Nanobody variants against a Beijerinckiaceae DUF2147 protein

The nanobody covered a surface of strands and adjoining loops on its target, a DUF2147 domain-containing protein from Beijerinckiaceae. Aliphatic side chains, glycines and a tyrosine made up much of this surface, alongside several polar and charged residues. CDR3 supplied most of the binder's contacts. All structures and binding outcomes here were computed predictions, and none was measured experimentally.

Target sequence: MNHLTAAAAAIIAALSSPSVASPAGEWRIADGTANVAIRSCGANFCGYVSWAKDSDMIGKPVLISMKPNGDVWAGSIVNARDGQKYIGRMSLRGEQVLKVEGCVLGGMICGGQQWSRLK

Starting nanobody: EVQLVESGGGLVKPGGSLRLSCAASGFTFSDGNNFWFRQAPGKEREFVSAIDPDGNTQYADSVKGRFTISRDNAKNSLYLQMNSLRAEDTAVYYCVTFLFVGFLLESYWGQGTLVTVSS

Backbone model:
């Protein structure tokens, strides 16, 4: 009578996250007068002016706490000149284009722009 | 400099019609999200209608089927055809543009034109 106790090797399944396109990177705005660097800020994304023709704008926040919500990221967008905040949304169109929106009237009315990835 | 100038307001009897116009300058008109808002005495400003750069339109439920927004890009003009007017349509009507200027999200408002619907 063989008493073989097979030691069960614990299989540690490494959960790999699927590779998804990220809004992080360097983005050029539609008219080319500024770039926005988007990077992680906690579980969200934040965006800051990384270059601008108006150098006084460099370093100012543009996107605040853009939280994942399905196919979009939602948070606040800021007019860097006067500090006015709006409901902000962004989504990727492929890897190279970011649609960015700011909204008034509780999100009912939105204006949008497309930014081009530089990095 | 962005400018919006409304015209076409006046006194009209219930069931009548008016056509409002808004002459726009200082931006690429076809790139804007263009709106009509109104403010009745003692009330908050309310959304009336919108037209986006692609020509898609939106209407408040209270005006749907009676009002028609349109624009003429060659004349840099926005219009509101108002039919079947009611006393509750009495308000100052504002032409509004909400768009990015550079990376700054801006809203621009005209001075308004008064519409009075009264027997």
């Amino acid at each position: 009578m063989n008493h073989l106790t097979a030691a069960a090797a614990a299989i540690i399944a490494a959960l790999s996250s699927p590779s998804v396109a990220s809004p992080a990177g360097e983005w050029r705005i539609a008219d080319g007068t500024a770039n926005v660097a988007i990077r992680s800020c906690g579980a969200n994304f934040c965006g800051y002016v990384s270059w601008a023709k108006d150098s006084d704008m460099i370093g100012k926040p543009v996107l605040i706490s853009m939280k994942p919500n399905g196919d979009v990221w939602a948070g606040s967008i800021v007019n860097a000149r006067d500090g006015q905040k709006y409901i902000g949304r962004m989504s990727l169109r492929g890897e190279q284009v970011l649609k960015v929106e700011g909204c008034v009237l509780g999100g009912m009315i939105c204006g949008g722009q497309q930014w081009s990835r530089l990095k | 400099e962005v400018q919006l100038v409304e015209s076409g307001g006046g006194l009209v009897k219930p069931g009548g019609s008016l056509r409002l116009s808004c002459a726009a300058s200082g931006f690429t008109f076809s790139d804007g999200n263009n709106f009509w808002f109104r403010q009745a005495p003692g009330k908050e400003r309310e959304f009336v209608s919108a037209i986006d750069p692609d020509g898609n339109t939106q209407y408040a439920d209270s005006v749907k089927g009676r009002f028609t927004i349109s624009r003429d890009n060659a004349k840099n003009s926005l219009y509101l055809q108002m039919n079947s007017l009611r006393a509750e349509d009495t308000a100052v009507y504002y032409c509004v543009t909400f768009l990015f200027v550079g990376f700054l999200l801006e809203s621009y408002w005209g001075q308004g034109t008064l519409v009075t619907v009264s027997s």

Positions were numbered sequentially along each chain, without an antibody numbering scheme. Each step was made on, and compared with, the best design so far, called the reference.

Step 1. The replacement was G to A at position 102 in CDR3, where the glycine backbone hydrogen-bonded to target Q113. The predicted interface was likely worse than that of the reference. The variant could not be placed reliably on the target. Glycine may have allowed a loop shape that residues with side chains adopt less easily.

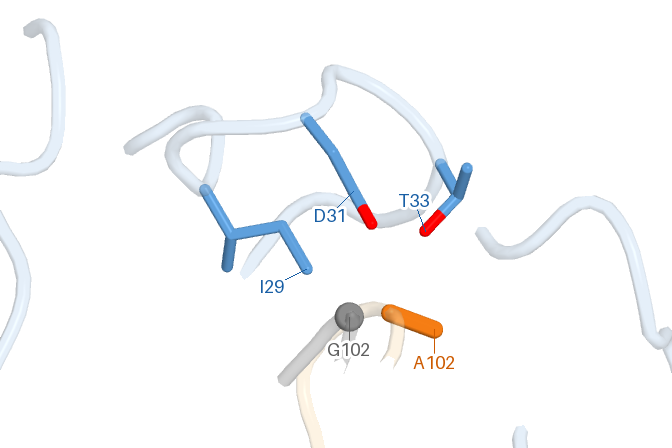
G to A at position 102 near target I29, D31 and T33, with the old side chain gray, the new one orange and target residues blue. The close-ups each come from a single predicted structure, whose polar contacts are dashed; the text goes by what most predictions agree on, which may be fewer bonds.

Step 2. F to K at position 35 changed a CDR1 residue that rested against target I109. The variant was expected to bind more weakly than the reference. No dependable binding geometry emerged, possibly because lysine brought a charge to a hydrophobic contact.

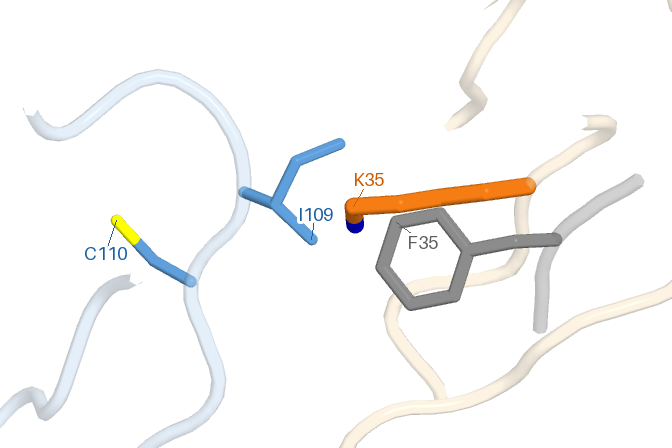
F to K at position 35, beside target I109 and C110.

Step 3. F to L at position 100 replaced a CDR3 ring lying against target I77, G112 and Q113. The target was predicted to be bound less well than by the reference. The binder's placement was uncertain. Leucine is also hydrophobic, so the size or flat face of phenylalanine probably mattered.

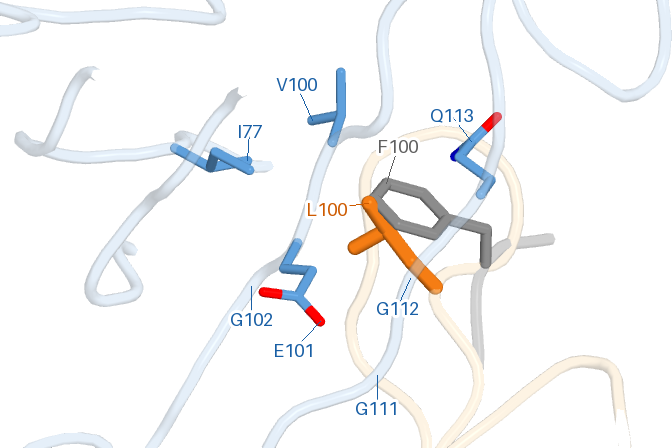
F to L at position 100, with target I77, G112 and Q113 among the residues drawn.

Step 4. F to G at position 100 was combined with F to S at position 103. The first ring touched target I77, G112 and Q113, and the second, also in CDR3, sat among target I29, A34, V49, M57 and V62. The modelled interface ranked below that of the reference. New contacts could not be assigned. Losing two large nonpolar side chains was a plausible cause, though their effects were not separated.

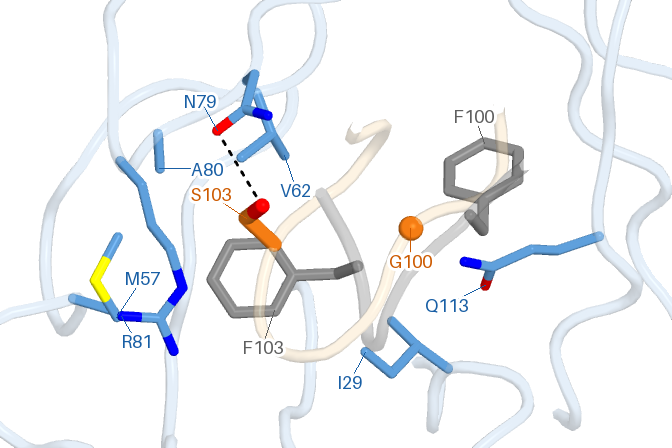
F to G at position 100 and F to S at position 103, near target I29, M57, V62 and Q113.

Step 5. F to R at position 98 altered a CDR3 residue that contacted target Y86, G102, C103, V104, C110 and G111. Weaker binding than the reference's was predicted. The complex had no trustworthy arrangement, and this uncharged patch presumably offered little to compensate for burying arginine.

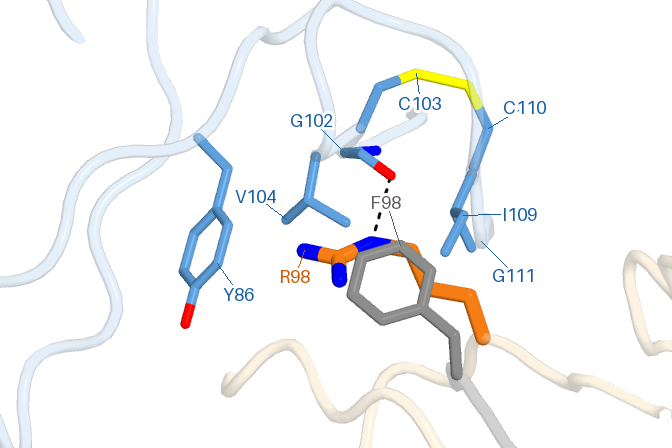
F to R at position 98, facing target Y86, V104 and C110.

Step 6. This step paired F to I at position 100 with L to H at position 104. The phenylalanine met target I77, G112 and Q113, while the CDR3 leucine lay along target N79, A80 and R81. In the prediction, the target was held less well than by the reference. The pose was too uncertain to interpret. Either the lost phenyl ring or the more polar histidine could have been responsible.

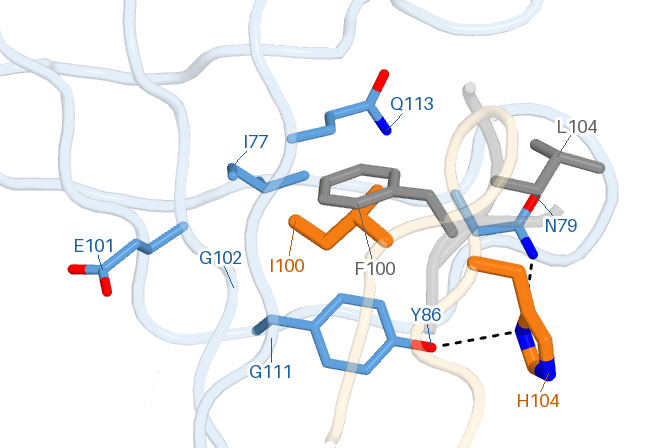
F to I at position 100 and L to H at position 104, near target I77, N79 and Q113.

Step 7. F to Y at position 98 accompanied L to D at position 105. Both original CDR3 side chains touched target Y86 and G102, and the leucine's backbone hydrogen-bonded to target N79 and Y86. The computed interface was likely poorer than the reference's. No reliable pose was obtained. Both replacements added polarity to nonpolar contacts, and the pair alone could not show which mattered.

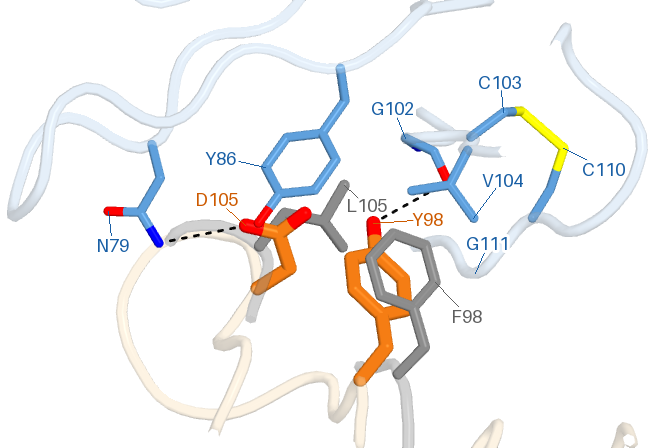
F to Y at position 98 and L to D at position 105, around target N79, Y86 and G102.

Step 8. L to A at position 105 shortened that same leucine beside target Y86 and G102. Binding was predicted to be on par with the reference, which was retained. Alanine kept the backbone hydrogen bond and packing with target Y86, but lost the links to target N79 and G102. The full leucine side chain therefore seemed dispensable.

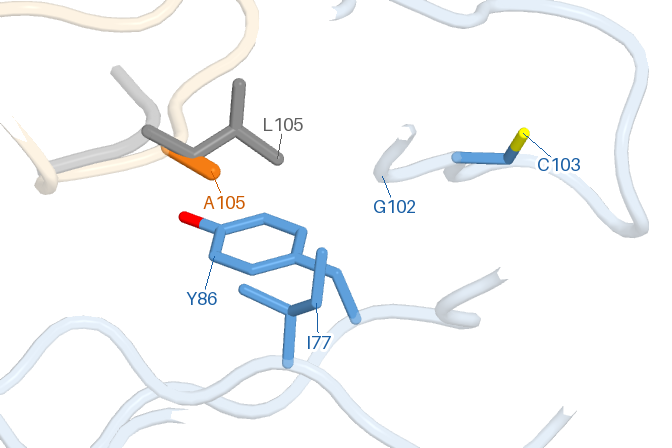
L to A at position 105, with target I77, Y86, G102 and C103.

Step 9. F to Y at position 98 was made alone, adding a hydroxyl to the ring that contacted target Y86, V104 and their neighbours. The target was expected to be bound less well than by the reference. The binding mode was again unresolved. The hydroxyl may have been crowded or buried without a partner, and could have sufficed for the result of step 7.

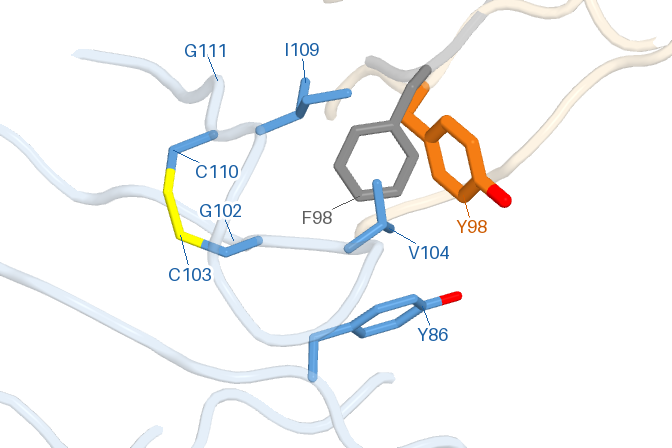
F to Y at position 98, near target Y86, V104 and G111.

Step 10. S to L at position 107 changed a CDR3 residue with no consistent target contact. The predicted interface was likely better, and this variant became the reference. Leucine reached target V104, while target I77 exchanged its contact with binder F100 for one with binder L105. The longer side chain probably helped by spanning a gap that serine could not.

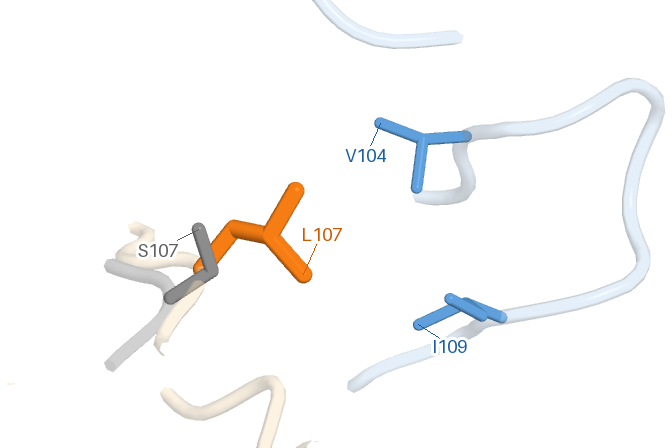
S to L at position 107, beside target V104 and I109.

Step 11. G to D at position 102 replaced the glycine whose backbone bonded to target Q113. The variant was predicted to bind more weakly than the reference. Aspartate kept that bond and added one to target T33, but lay close to the like-charged target D31. Binder F100 gained contacts, whereas binder F98 lost target Y86 and C103, and binder N33 lost its bond to target C110. Repulsion and this rearrangement may have outweighed the gains.

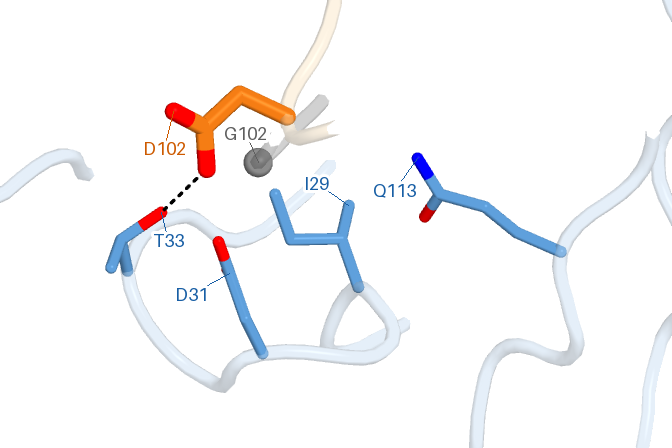
G to D at position 102, with target I29, D31, T33 and Q113.

Step 12. F to Y at position 103 added a hydroxyl to the ring among target I29, A34, V49, M57 and V62. The target was predicted to be bound about as well as by the reference, so phenylalanine stayed. Tyrosine kept all those partners except V62. Elsewhere, binder F98 lost target G111 and binder W109 lost target I109. The aromatic ring apparently preserved the packing that mattered.

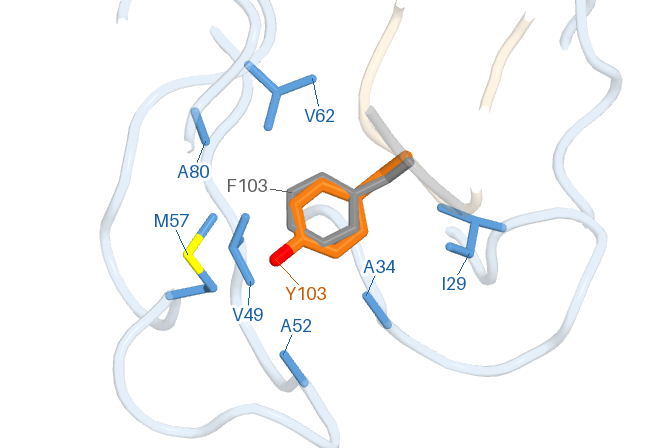
F to Y at position 103, among target I29, A34, V49, M57 and V62.

Step 13. V to A at position 96 came with F to D at position 103. The valine, at the base of CDR3, only grazed target I109, while the phenylalanine occupied the hydrophobic pocket around target V49. The modelled interface was far worse than the reference's. No credible placement was found. A carboxylate in that pocket seemed the likelier cause, but neither replacement was tested alone.

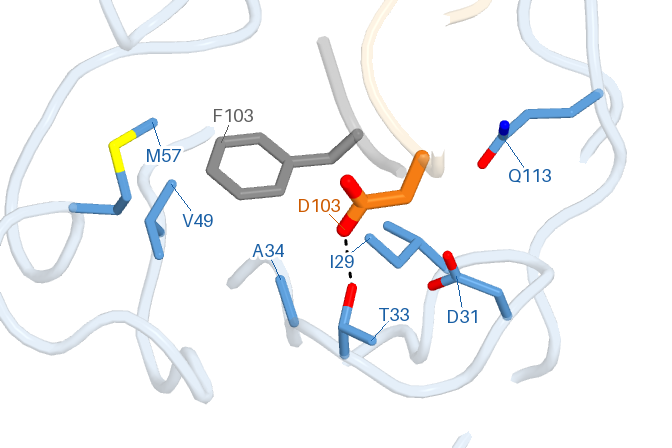
F to D at position 103, near target I29, D31, V49 and M57.

Step 14. N to I at position 33 in CDR1 was combined with L to R at position 107. The asparagine touched target C110 and hydrogen-bonded to its backbone, and the leucine touched target V104. Far stronger binding was predicted, and the variant became the reference. The pose shifted, with isoleucine against target V104, I109, C110 and G111, and arginine against target Q84. Binder F35 moved from target I109 to V104, binder F47 took over target L105 from binder F37, and binder D52 reached target I109. Broader hydrophobic coverage may have helped, although the credit could not be divided between the replacements.

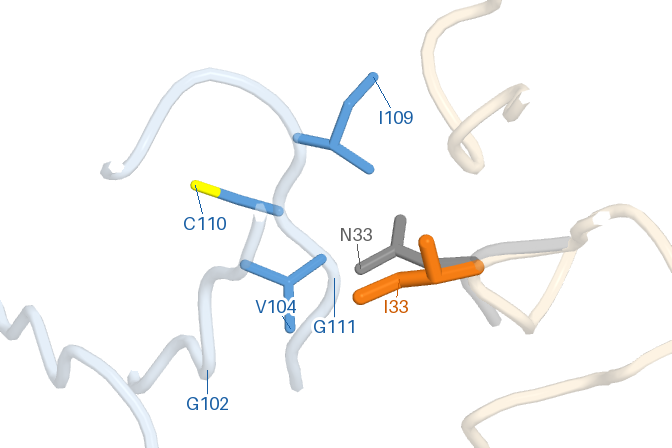
N to I at position 33 near target V104, I109, C110 and G111, with the old binder laid onto the new pose.

Step 15. E to Y at position 106 replaced a CDR3 glutamate that hydrogen-bonded to target N79 and lay near the negative charge of target D82. The target was expected to be bound less well than by the reference. Tyrosine leaned on target N79 without that bond. Binder F98 gained contacts, but binder I33 lost target V104, and binder Q58 lost target L105 and M108. These losses apparently cost more than any relief from repulsion returned.

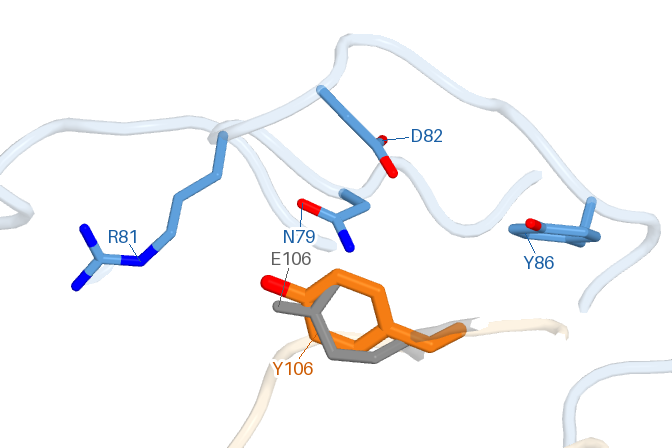
E to Y at position 106, with target N79, R81, D82 and Y86.

Step 16. F to I at position 98 replaced a ring that, in the shifted pose, touched target Y86 and V104. The computed interface was likely better, making this variant the reference. Isoleucine retained only target Y86, and binder F100 lost target G111. However, binder A50 reached target I109, binder L105 reached target I77, and binder D52 hydrogen-bonded to the backbone of target C110. A smaller, still nonpolar side chain may have let CDR2 settle closer.

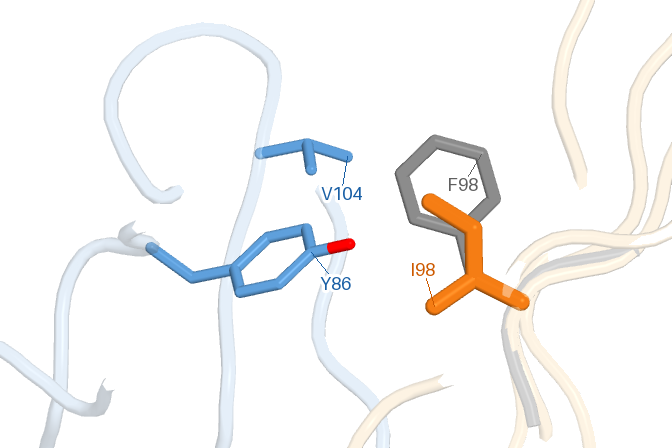
F to I at position 98, beside target Y86 and V104.

Step 17. T to F at position 57 enlarged a CDR2 residue that just brushed target I109. Predicted binding was on par with the reference, and threonine was kept. Phenylalanine made the same marginal contact, suggesting that its extra surface went unused.

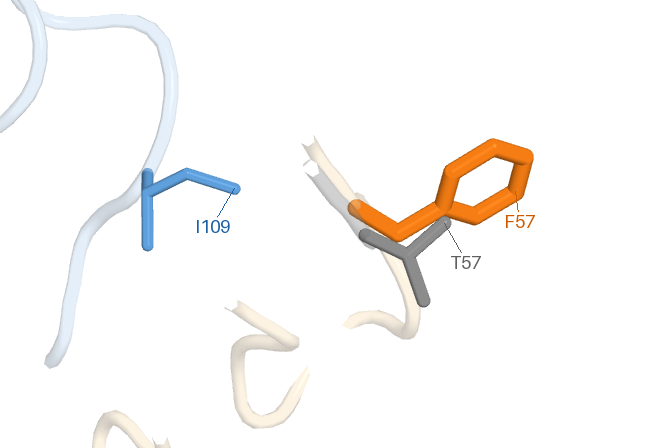
T to F at position 57, near target I109.

Step 18. R to K at position 107 replaced the arginine that lay against target Q84 and hydrogen-bonded to target Y86. The target was predicted to be bound about as well as by the reference, which was left unchanged. Lysine made only a glancing contact with target Y86, so arginine's specific interactions appeared to add little.

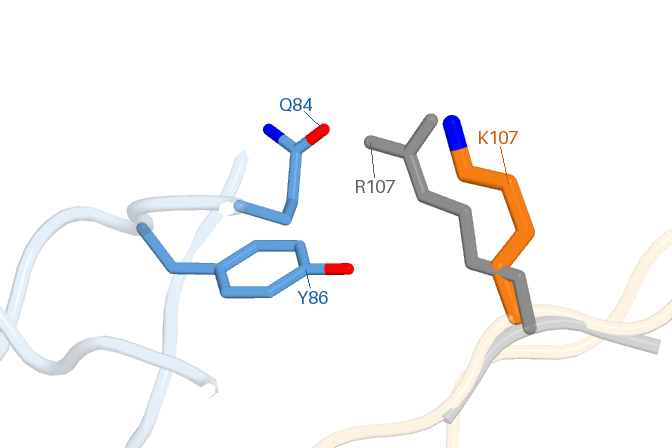
R to K at position 107, with target Q84 and Y86.

The best design overall came from step 16. Relative to the start, it carried N to I at position 33, F to I at position 98 and S to R at position 107. Its interface was predicted with confidence and ranked far above the starting one.

Final nanobody: EVQLVESGGGLVKPGGSLRLSCAASGFTFSDGINFWFRQAPGKEREFVSAIDPDGNTQYADSVKGRFTISRDNAKNSLYLQMNSLRAEDTAVYYCVTILFVGFLLERYWGQGTLVTVSS

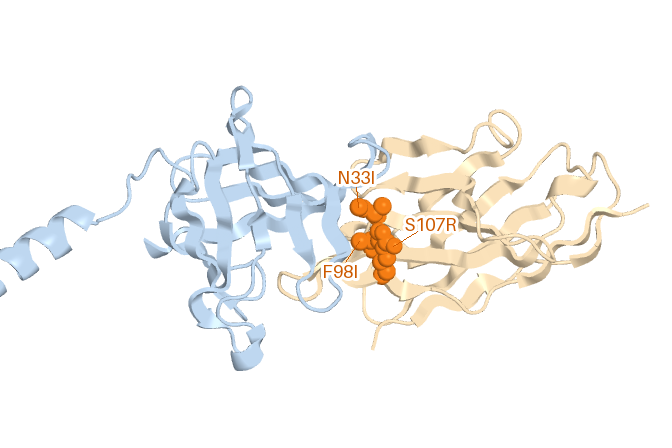
The whole final complex, with the target pale blue, the binder pale orange and the side chains that differ from the start as orange spheres.

Against this target, the predictions favored a largely hydrophobic CDR3 supported by CDR1 and CDR2. They preferred an aromatic ring, F or Y, at binder position 103 for the pocket around target I29, V49 and M57, and phenylalanine at 100 against target I77, G112 and Q113. Binder position 98 suited a nonpolar residue beside target Y86, with isoleucine ahead of phenylalanine in the shifted pose. Isoleucine at binder position 33, covering target V104 and I109, was favored together with arginine at 107, where lysine served about equally. Binder G102 and E106 supplied hydrogen bonds to target Q113 and N79, respectively, while binder positions 57 and 105 each tolerated a change in size. The predictions argued against charge at binder positions 35 and 98, and probably 103, as well as a hydroxyl on the ring at 98, leucine at 100, alanine or aspartate at 102, and tyrosine at 106.